# Substitutions at the interface of a nanobody and a MoaD/ThiS family protein

The target is a MoaD/ThiS family protein from Methanosarcinaceae, or possibly one domain of it. The binding site lies mostly toward its C-terminal end and consists largely of loops, which present hydrophobic side chains, exposed backbone and several acidic residues.

Target sequence: MKIRIRTFAKVKDILGADSFLECQEGTSMKELLKALRERAGKSEDQLFSRDGDLHSNLVLMMNGARIYEEDIDSLILAEGDEITLFSPVSGG

Starting binder, a 116-residue nanobody: QVQLQESGGGLVQPGGSLRLSCAASGDLFSFFSAGWYRQSPGKQRELVATINRSGSKNHVYSVKGRFTISRENAKNAWYLQMNSLKPEDTGVYYCHAVGEDLPYSWGQGTQVTVSS

Predicted starting complex, target first:
Amino acid sequence: MKIRIRTFAKVKDILGADSFLECQEGTSMKELLKALRERAGKSEDQLFSRDGDLHSNLVLMMNGARIYEEDIDSLILAEGDEITLFSPVSGG
Amino acid sequence: QVQLQESGGGLVQPGGSLRLSCAASGDLFSFFSAGWYRQSPGKQRELVATINRSGSKNHVYSVKGRFTISRENAKNAWYLQMNSLKPEDTGVYYCHAVGEDLPYSWGQGTQVTVSS
Repeated sequence: MKIRIRTFAKVKDILGADSFLECQEGTSMKELLKALRERAGKSEDQLFSRDGDLHSNLVLMMNGARIYEEDIDSLILAEGDEITLFSPVSGG
Repeated sequence: QVQLQESGGGLVQPGGSLRLSCAASGDLFSFFSAGWYRQSPGKQRELVATINRSGSKNHVYSVKGRFTISRENAKNAWYLQMNSLKPEDTGVYYCHAVGEDLPYSWGQGTQVTVSS
């Protein structure tokens, strides 16, 4: 299963602007974010808290729509989904 | 090119029900997932529900137990049954689909208004 990862602003300096993640069918959004945390390596603290949660000043989108924290654990991804992660310019 | 058309919105009292429909036009034989999204004025568009090719469904926490997405592959259509509607469900509801060679495609939206 291929998921497209797009990032902007400061996040692209850490994860790259446009890439793909290969994963098993049934992968959750939580599992995808964990893989992105591993990909961030030494810079993970810029994107994730010490508990592994995405920083609240970051915007997470799926297919052009905002995803909120309470839904991350249960959302299951599908082939071709596009995940966008960025920090808002004016306050992030 | 695929075009999406939402229908089924309207004005309803709190606790009421609506059924939204999304019909795809063109040769949409298979897509990986289909979904419903909503947007209130001054807010970003947010996910409501998705259904993938195998029939697996996602419903966001705020609608779980009240809304049910379904699809009818033979008609290139999918639906959102909305029960126990609340004022906070008010917004424009959009359908969306992801497919192998499909551009990101959005419908025009259908207004749902929940008020007494």

Residues are numbered sequentially along each chain, not by an antibody scheme. All structures and outcomes here are computed predictions, and none has been tested experimentally.

In the starting complex, the binder's framework residues Tyr37, Gln44, Arg45, Leu47, Val60 and Tyr61 meet the target between Met62 and Leu75. The binder's variable loops, CDR1 to CDR3, continue the interface along target Leu75 to Gly80. Each variant is made from, and compared with, the best design so far, called the incumbent.

## CDR2 and its neighbours

The first variant changes binder asparagine 52 to tyrosine and asparagine 58 to proline in CDR2, and valine 98 to alanine in CDR3. Asn52 grazes target Ala78, Val98 rests on target Gly80, and Asn58 lies against target Leu75 and Ile76, hydrogen bonding to the Ile76 backbone. Judged against the incumbent, the variant's predicted hold is far looser. No reliable binding arrangement emerges. Proline cannot supply the side-chain hydrogen bond, but the three effects cannot be separated.

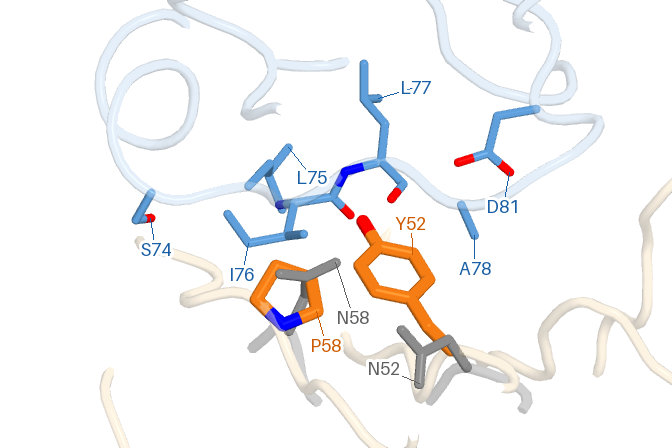
Asparagine 58 to proline and asparagine 52 to tyrosine, overlaid on the incumbent's pose near target Leu75, Ile76 and Ala78, with old side chains gray, new ones orange and target residues blue. Throughout, dashed lines are the polar contacts of just the one model drawn; the description keeps to bonds found in a majority of the models.

Binder asparagine 58 to lysine alone replaces the amide that bonds to the target's Ile76 backbone. When it is introduced, predicted binding is greatly weakened. The binder cannot be placed with confidence, perhaps because a long, charged side chain is a poor replacement for a short contact with the backbone.

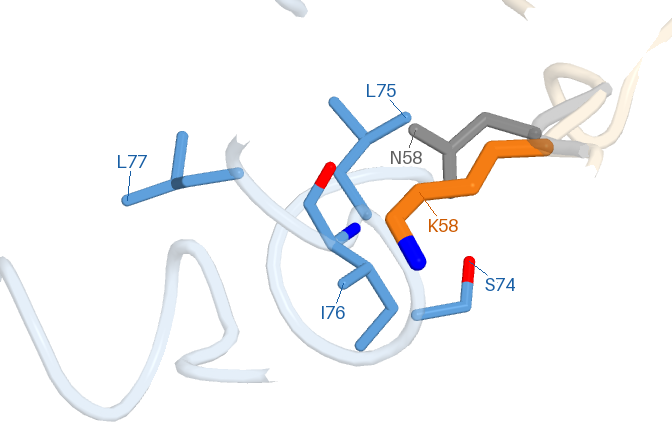
Asparagine 58 to lysine, overlaid on the incumbent's pose beside target Ser74 to Leu77.

Binder asparagine 58 to serine puts a smaller polar group at the same contact with target Leu75 and Ile76. As long as it is included, the binder is expected to fall far short of the incumbent. Ser58 touches Leu75 and bonds to the backbone of target Ser74 and Ile76, and binder His59 gains a backbone hydrogen bond with Ser74. However, binder Gln44 loses its bond to target Arg66, suggesting that the shorter side chain finds its partners at a cost elsewhere.

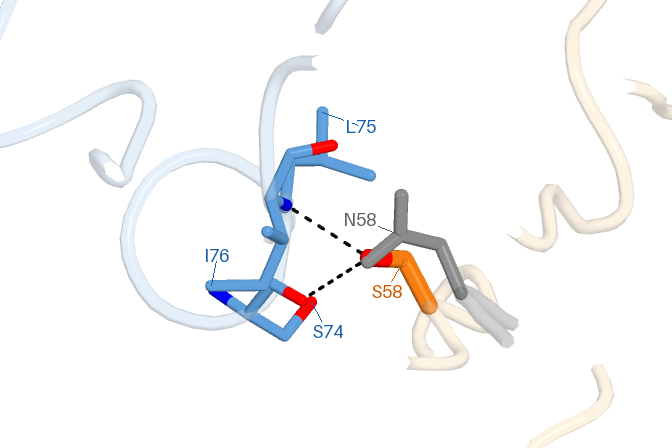
Asparagine 58 to serine, with target Ser74, Leu75 and Ile76.

Binder asparagine 52 to glutamate adds a charge where the old residue only brushes target Ala78. Predicted affinity is much diminished versus the incumbent. The complex has no dependable geometry, but a carboxylate plausibly suits neither the alanine's methyl group nor the acidic loop beyond it.

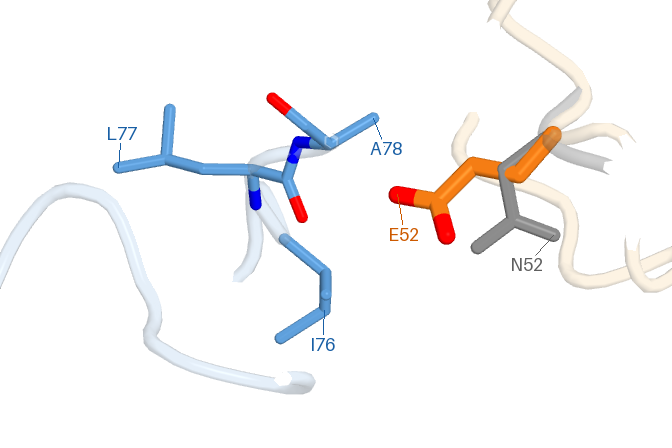
Asparagine 52 to glutamate, overlaid on the incumbent's pose beside target Ile76, Leu77 and Ala78.

Binder asparagine 58 to histidine exchanges the amide against target Leu75 and Ile76 for a polar ring. Once it is made, the modelled grip is far looser than the incumbent's. The new contacts are uncertain. Histidine can also hydrogen bond, so size and geometry probably matter here as well as polarity.

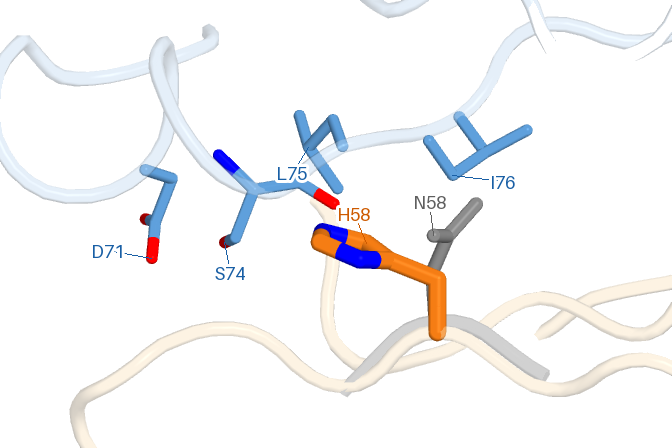
Asparagine 58 to histidine, overlaid on the incumbent's pose near target Asp71, Ser74, Leu75 and Ile76.

The next variant combines binder phenylalanine 32 to leucine in CDR1, asparagine 58 to glycine, and tyrosine 104 to histidine in CDR3. On the target, Phe32 leans on Glu79, Asn58 holds Leu75 and Ile76, and Tyr104 skims Asn63, Gly80 and Glu82. Judged against the incumbent, the predicted hold is looser.

Leu32 makes no lasting contact and Gly58 only faint ones, while His104 meets Asn63 and bonds to the Gly80 backbone. Binder Tyr37 and His59 gain hydrogen bonds, but Gln44 and Arg45 lose theirs to target Arg66, and binder Glu100 approaches the like-charged target Glu79. These costs appear to outweigh the gains. The contacts do not explain why the decline is milder than for single substitutions at position 58.

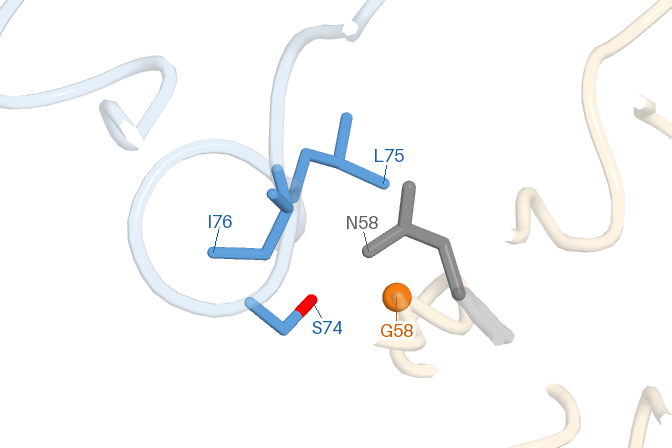
Asparagine 58 to glycine, with target Ser74, Leu75 and Ile76.

Binder asparagine 52 to leucine places a hydrophobic group at the marginal contact with target Ala78. When it is introduced, predicted binding improves, and the variant becomes the incumbent. Leu52 now sits against Ala78, and binder Tyr104 gains a hydrogen bond to target Glu82. An aliphatic side chain likely covers this small nonpolar patch better than an amide or a carboxylate does.

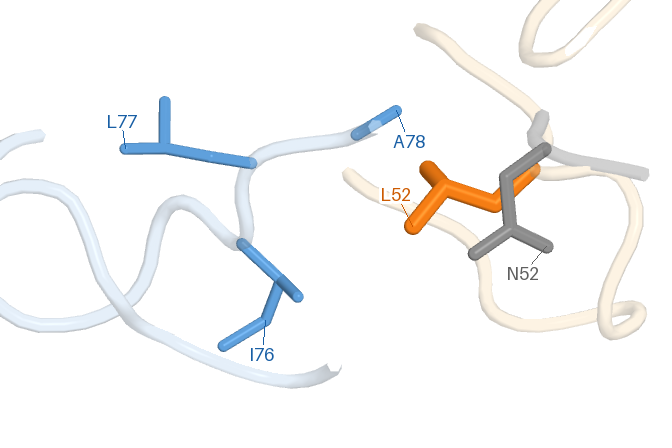
Asparagine 52 to leucine, with target Ile76, Leu77 and Ala78.

## The target's loop around Glu79

With Leu52 carried forward, binder phenylalanine 32 to leucine alone removes the ring resting on target Glu79. As long as it is included, the binder is predicted to underperform the incumbent by a wide margin. Its placement becomes uncertain. The flat ring may offer the glutamate's methylene groups a surface that leucine cannot match.

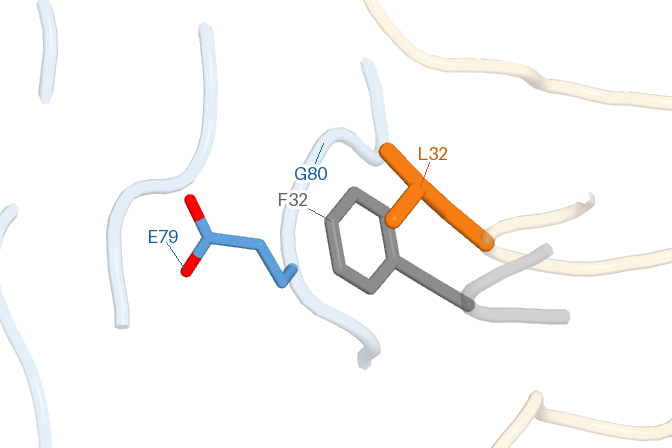
Phenylalanine 32 to leucine, with target Glu79 and Gly80.

Binder phenylalanine 32 to isoleucine, leucine 52 to phenylalanine and valine 98 to isoleucine together alter the contacts with target Glu79, Ala78 and Gly80, respectively. Computed affinity is much diminished versus the incumbent, and no trustworthy arrangement results. Loss of the Phe32 ring is a plausible contributor, given the preceding variant, although either other substitution could also do harm.

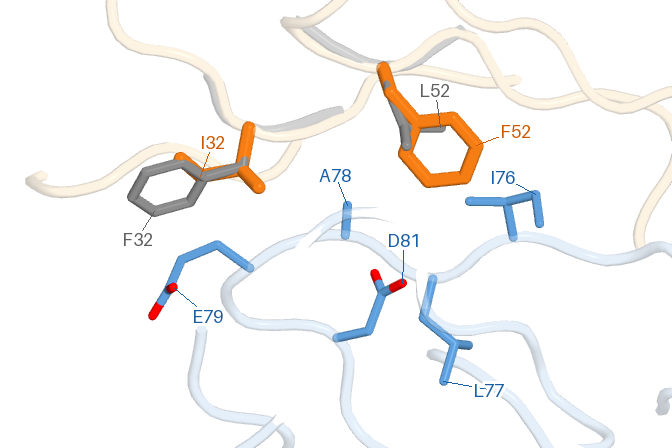
Leucine 52 to phenylalanine and phenylalanine 32 to isoleucine, overlaid on the incumbent's pose near target Ile76 to Glu79.

Another variant changes binder leucine 52 to isoleucine, valine 98 to tyrosine and tyrosine 104 to histidine. On the target, Leu52 covers Ala78, Val98 touches Gly80, and Tyr104 lies against Asn63 and Glu82, bonding to the latter. Once these substitutions are made, the binder is predicted to grip more tightly than the incumbent, and all three are carried forward.

Ile52 keeps the Ala78 contact. Tyr98 lies along target Glu79 and Gly80 and hydrogen bonds to the Glu79 and Asp81 backbone and the Asp81 side chain. His104 bonds to the Gly80 backbone and touches Glu82, while binder Tyr37 gains a bond to Asn63. Fuller engagement of the loop probably underlies the gain, but no single substitution can be credited.

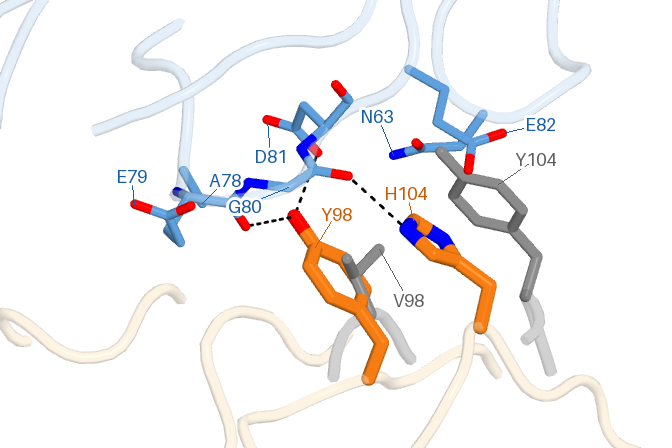
Valine 98 to tyrosine and tyrosine 104 to histidine, with target Asn63 and Ala78 to Glu82.

## The Glu25 rim and the CDR3 contact

Binder arginine 53 to glutamine replaces a CDR2 residue that forms a salt bridge with target Glu25. Judged against the incumbent, the predicted hold is firmer, and the substitution is kept. Gln53 has no persistent target contact, so the contacts do not explain the gain. In general, an exposed salt bridge can be worth little because water already solvates both charges well.

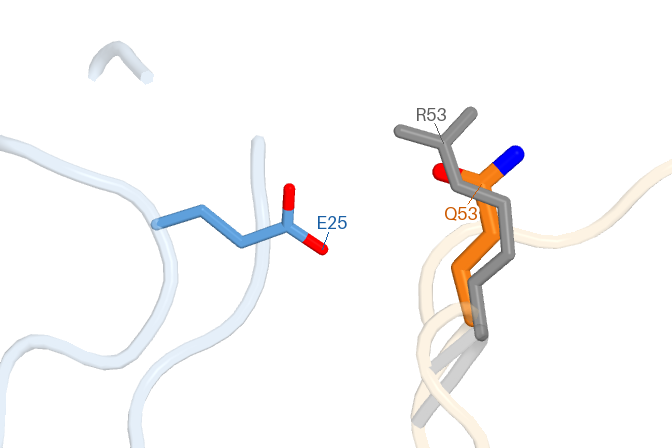
Arginine 53 to glutamine, with target Glu25.

Binder tyrosine 98 to tryptophan enlarges the ring that engages target Glu79, Gly80 and Asp81. When it is introduced, predicted binding is weakened. Trp98 reaches target Ala78 and still bonds to the Glu79 backbone and Asp81 side chain, but no longer to the Asp81 backbone. Binder Ile52, Glu100 and His104 gain contacts, whereas binder Phe32 leaves Glu79 and binder Leu47 leaves target Met62. The bulkier ring may displace contacts more useful than those it adds.

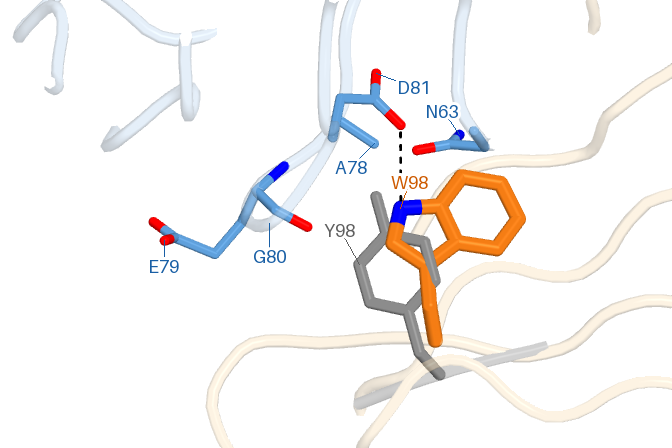
Tyrosine 98 to tryptophan, with target Asn63 and Ala78 to Asp81.

Binder serine 54 to arginine lengthens a CDR2 residue that just reaches target Glu25. As long as it is included, the binder is expected to bind far less well than the incumbent. No well-defined complex emerges to show why. The nearby opposite charge apparently does not compensate for the added bulk or a disturbed loop.

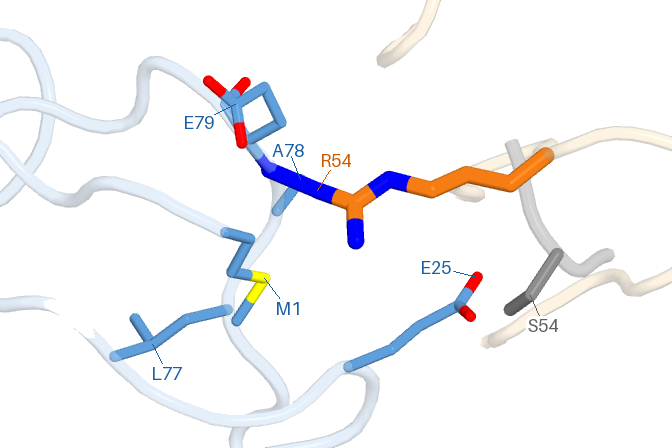
Serine 54 to arginine, with target Met1, Glu25 and Leu77 to Glu79.

Binder serine 33 to phenylalanine in CDR1 is combined with isoleucine 52 to methionine and tyrosine 98 to leucine. Ser33 grazes target Ala78, Ile52 rests on it, and Tyr98 bonds to target Glu79 and Asp81. Predicted affinity is sharply diminished versus the incumbent, and the binder's position is unresolved. Crowding near Ala78 and loss of tyrosine's hydrogen bonds are both possible causes.

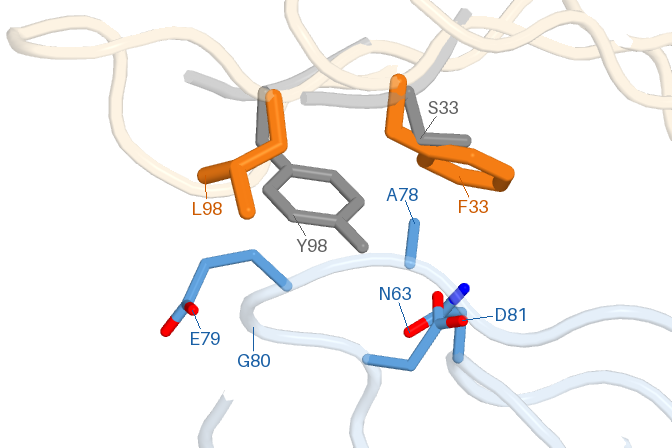
Tyrosine 98 to leucine and serine 33 to phenylalanine, overlaid on the incumbent's pose near target Asn63 and Ala78 to Asp81.

Binder tyrosine 98 to arginine exchanges the ring bonded to target Glu79 and Asp81 for a flexible cation. Once it is made, the modelled grip is about as tight as that of the incumbent, which stays in place. Arg98 only brushes target Glu79 and Gly80, and binder His104 takes over from His96 against target Asn63. Attraction to the acidic loop may offset the lost hydrogen bonds.

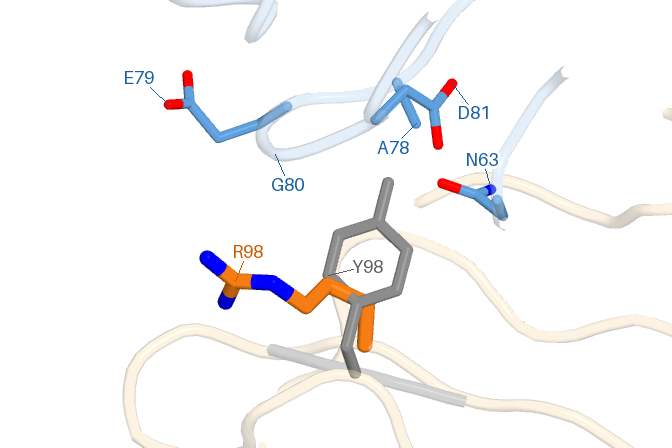
Tyrosine 98 to arginine, with target Asn63 and Ala78 to Asp81.

Binder tyrosine 98 to aspartate puts a short anion in place of the same ring along target Glu79 to Asp81. Judged against the incumbent, the predicted hold is far looser. The new contacts cannot be assigned reliably, but repulsion from Glu79 and Asp81 would fit the contrast with arginine.

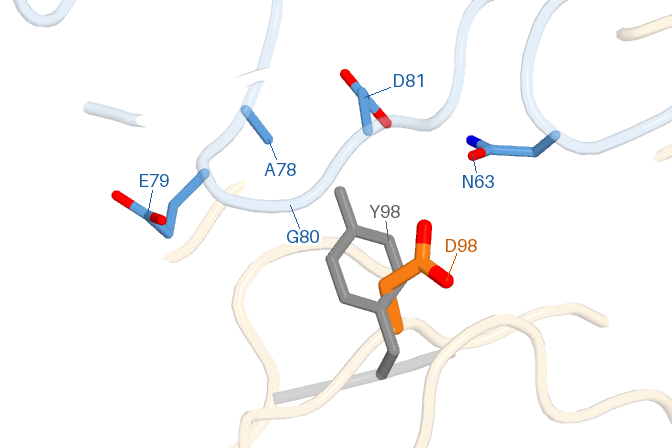
Tyrosine 98 to aspartate, overlaid on the incumbent's pose near target Asn63 and Ala78 to Asp81.

## The whole interface

The best design differs from the start by asparagine 52 to isoleucine, arginine 53 to glutamine, valine 98 to tyrosine and tyrosine 104 to histidine. Its predicted binding is far better than the starting binder's, and its interface is modelled with confidence.

Final sequence: QVQLQESGGGLVQPGGSLRLSCAASGDLFSFFSAGWYRQSPGKQRELVATIIQSGSKNHVYSVKGRFTISRENAKNAWYLQMNSLKPEDTGVYYCHAYGEDLPHSWGQGTQVTVSS

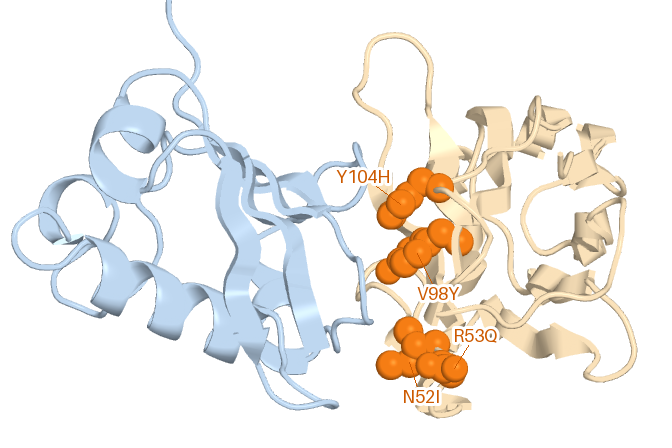
The final complex, with the target pale blue, the binder pale orange and side chains that differ from the start as orange spheres.

The predictions favor a binder that engages this target with both framework and loops. Binder Tyr37 meets target Asn63 and Ala65, binder Gln44 and Arg45 bond to target Arg66, binder Leu47 covers target Met62, Ile67 and Leu75, and binder Val60 and Tyr61 meet target Asp71. These framework positions are not varied, so their importance is inferred from the structure alone.

In the binder's loops, the predictions favor phenylalanine at 32 against target Glu79, asparagine at 58 against the target's Ile76 backbone, and a branched aliphatic residue at 52 over target Ala78. Tyrosine at 98 and histidine at 104, favored as part of a combination, bond to the backbone of the acidic loop, although arginine serves about as well at 98. Glutamine is preferred to arginine at 53, even at the cost of a salt bridge.

The predictions argue against acidic side chains at binder positions 52 and 98, tryptophan at 98, arginine at 54, leucine at 32, and replacement of Asn58, even by another hydrogen-bonding residue.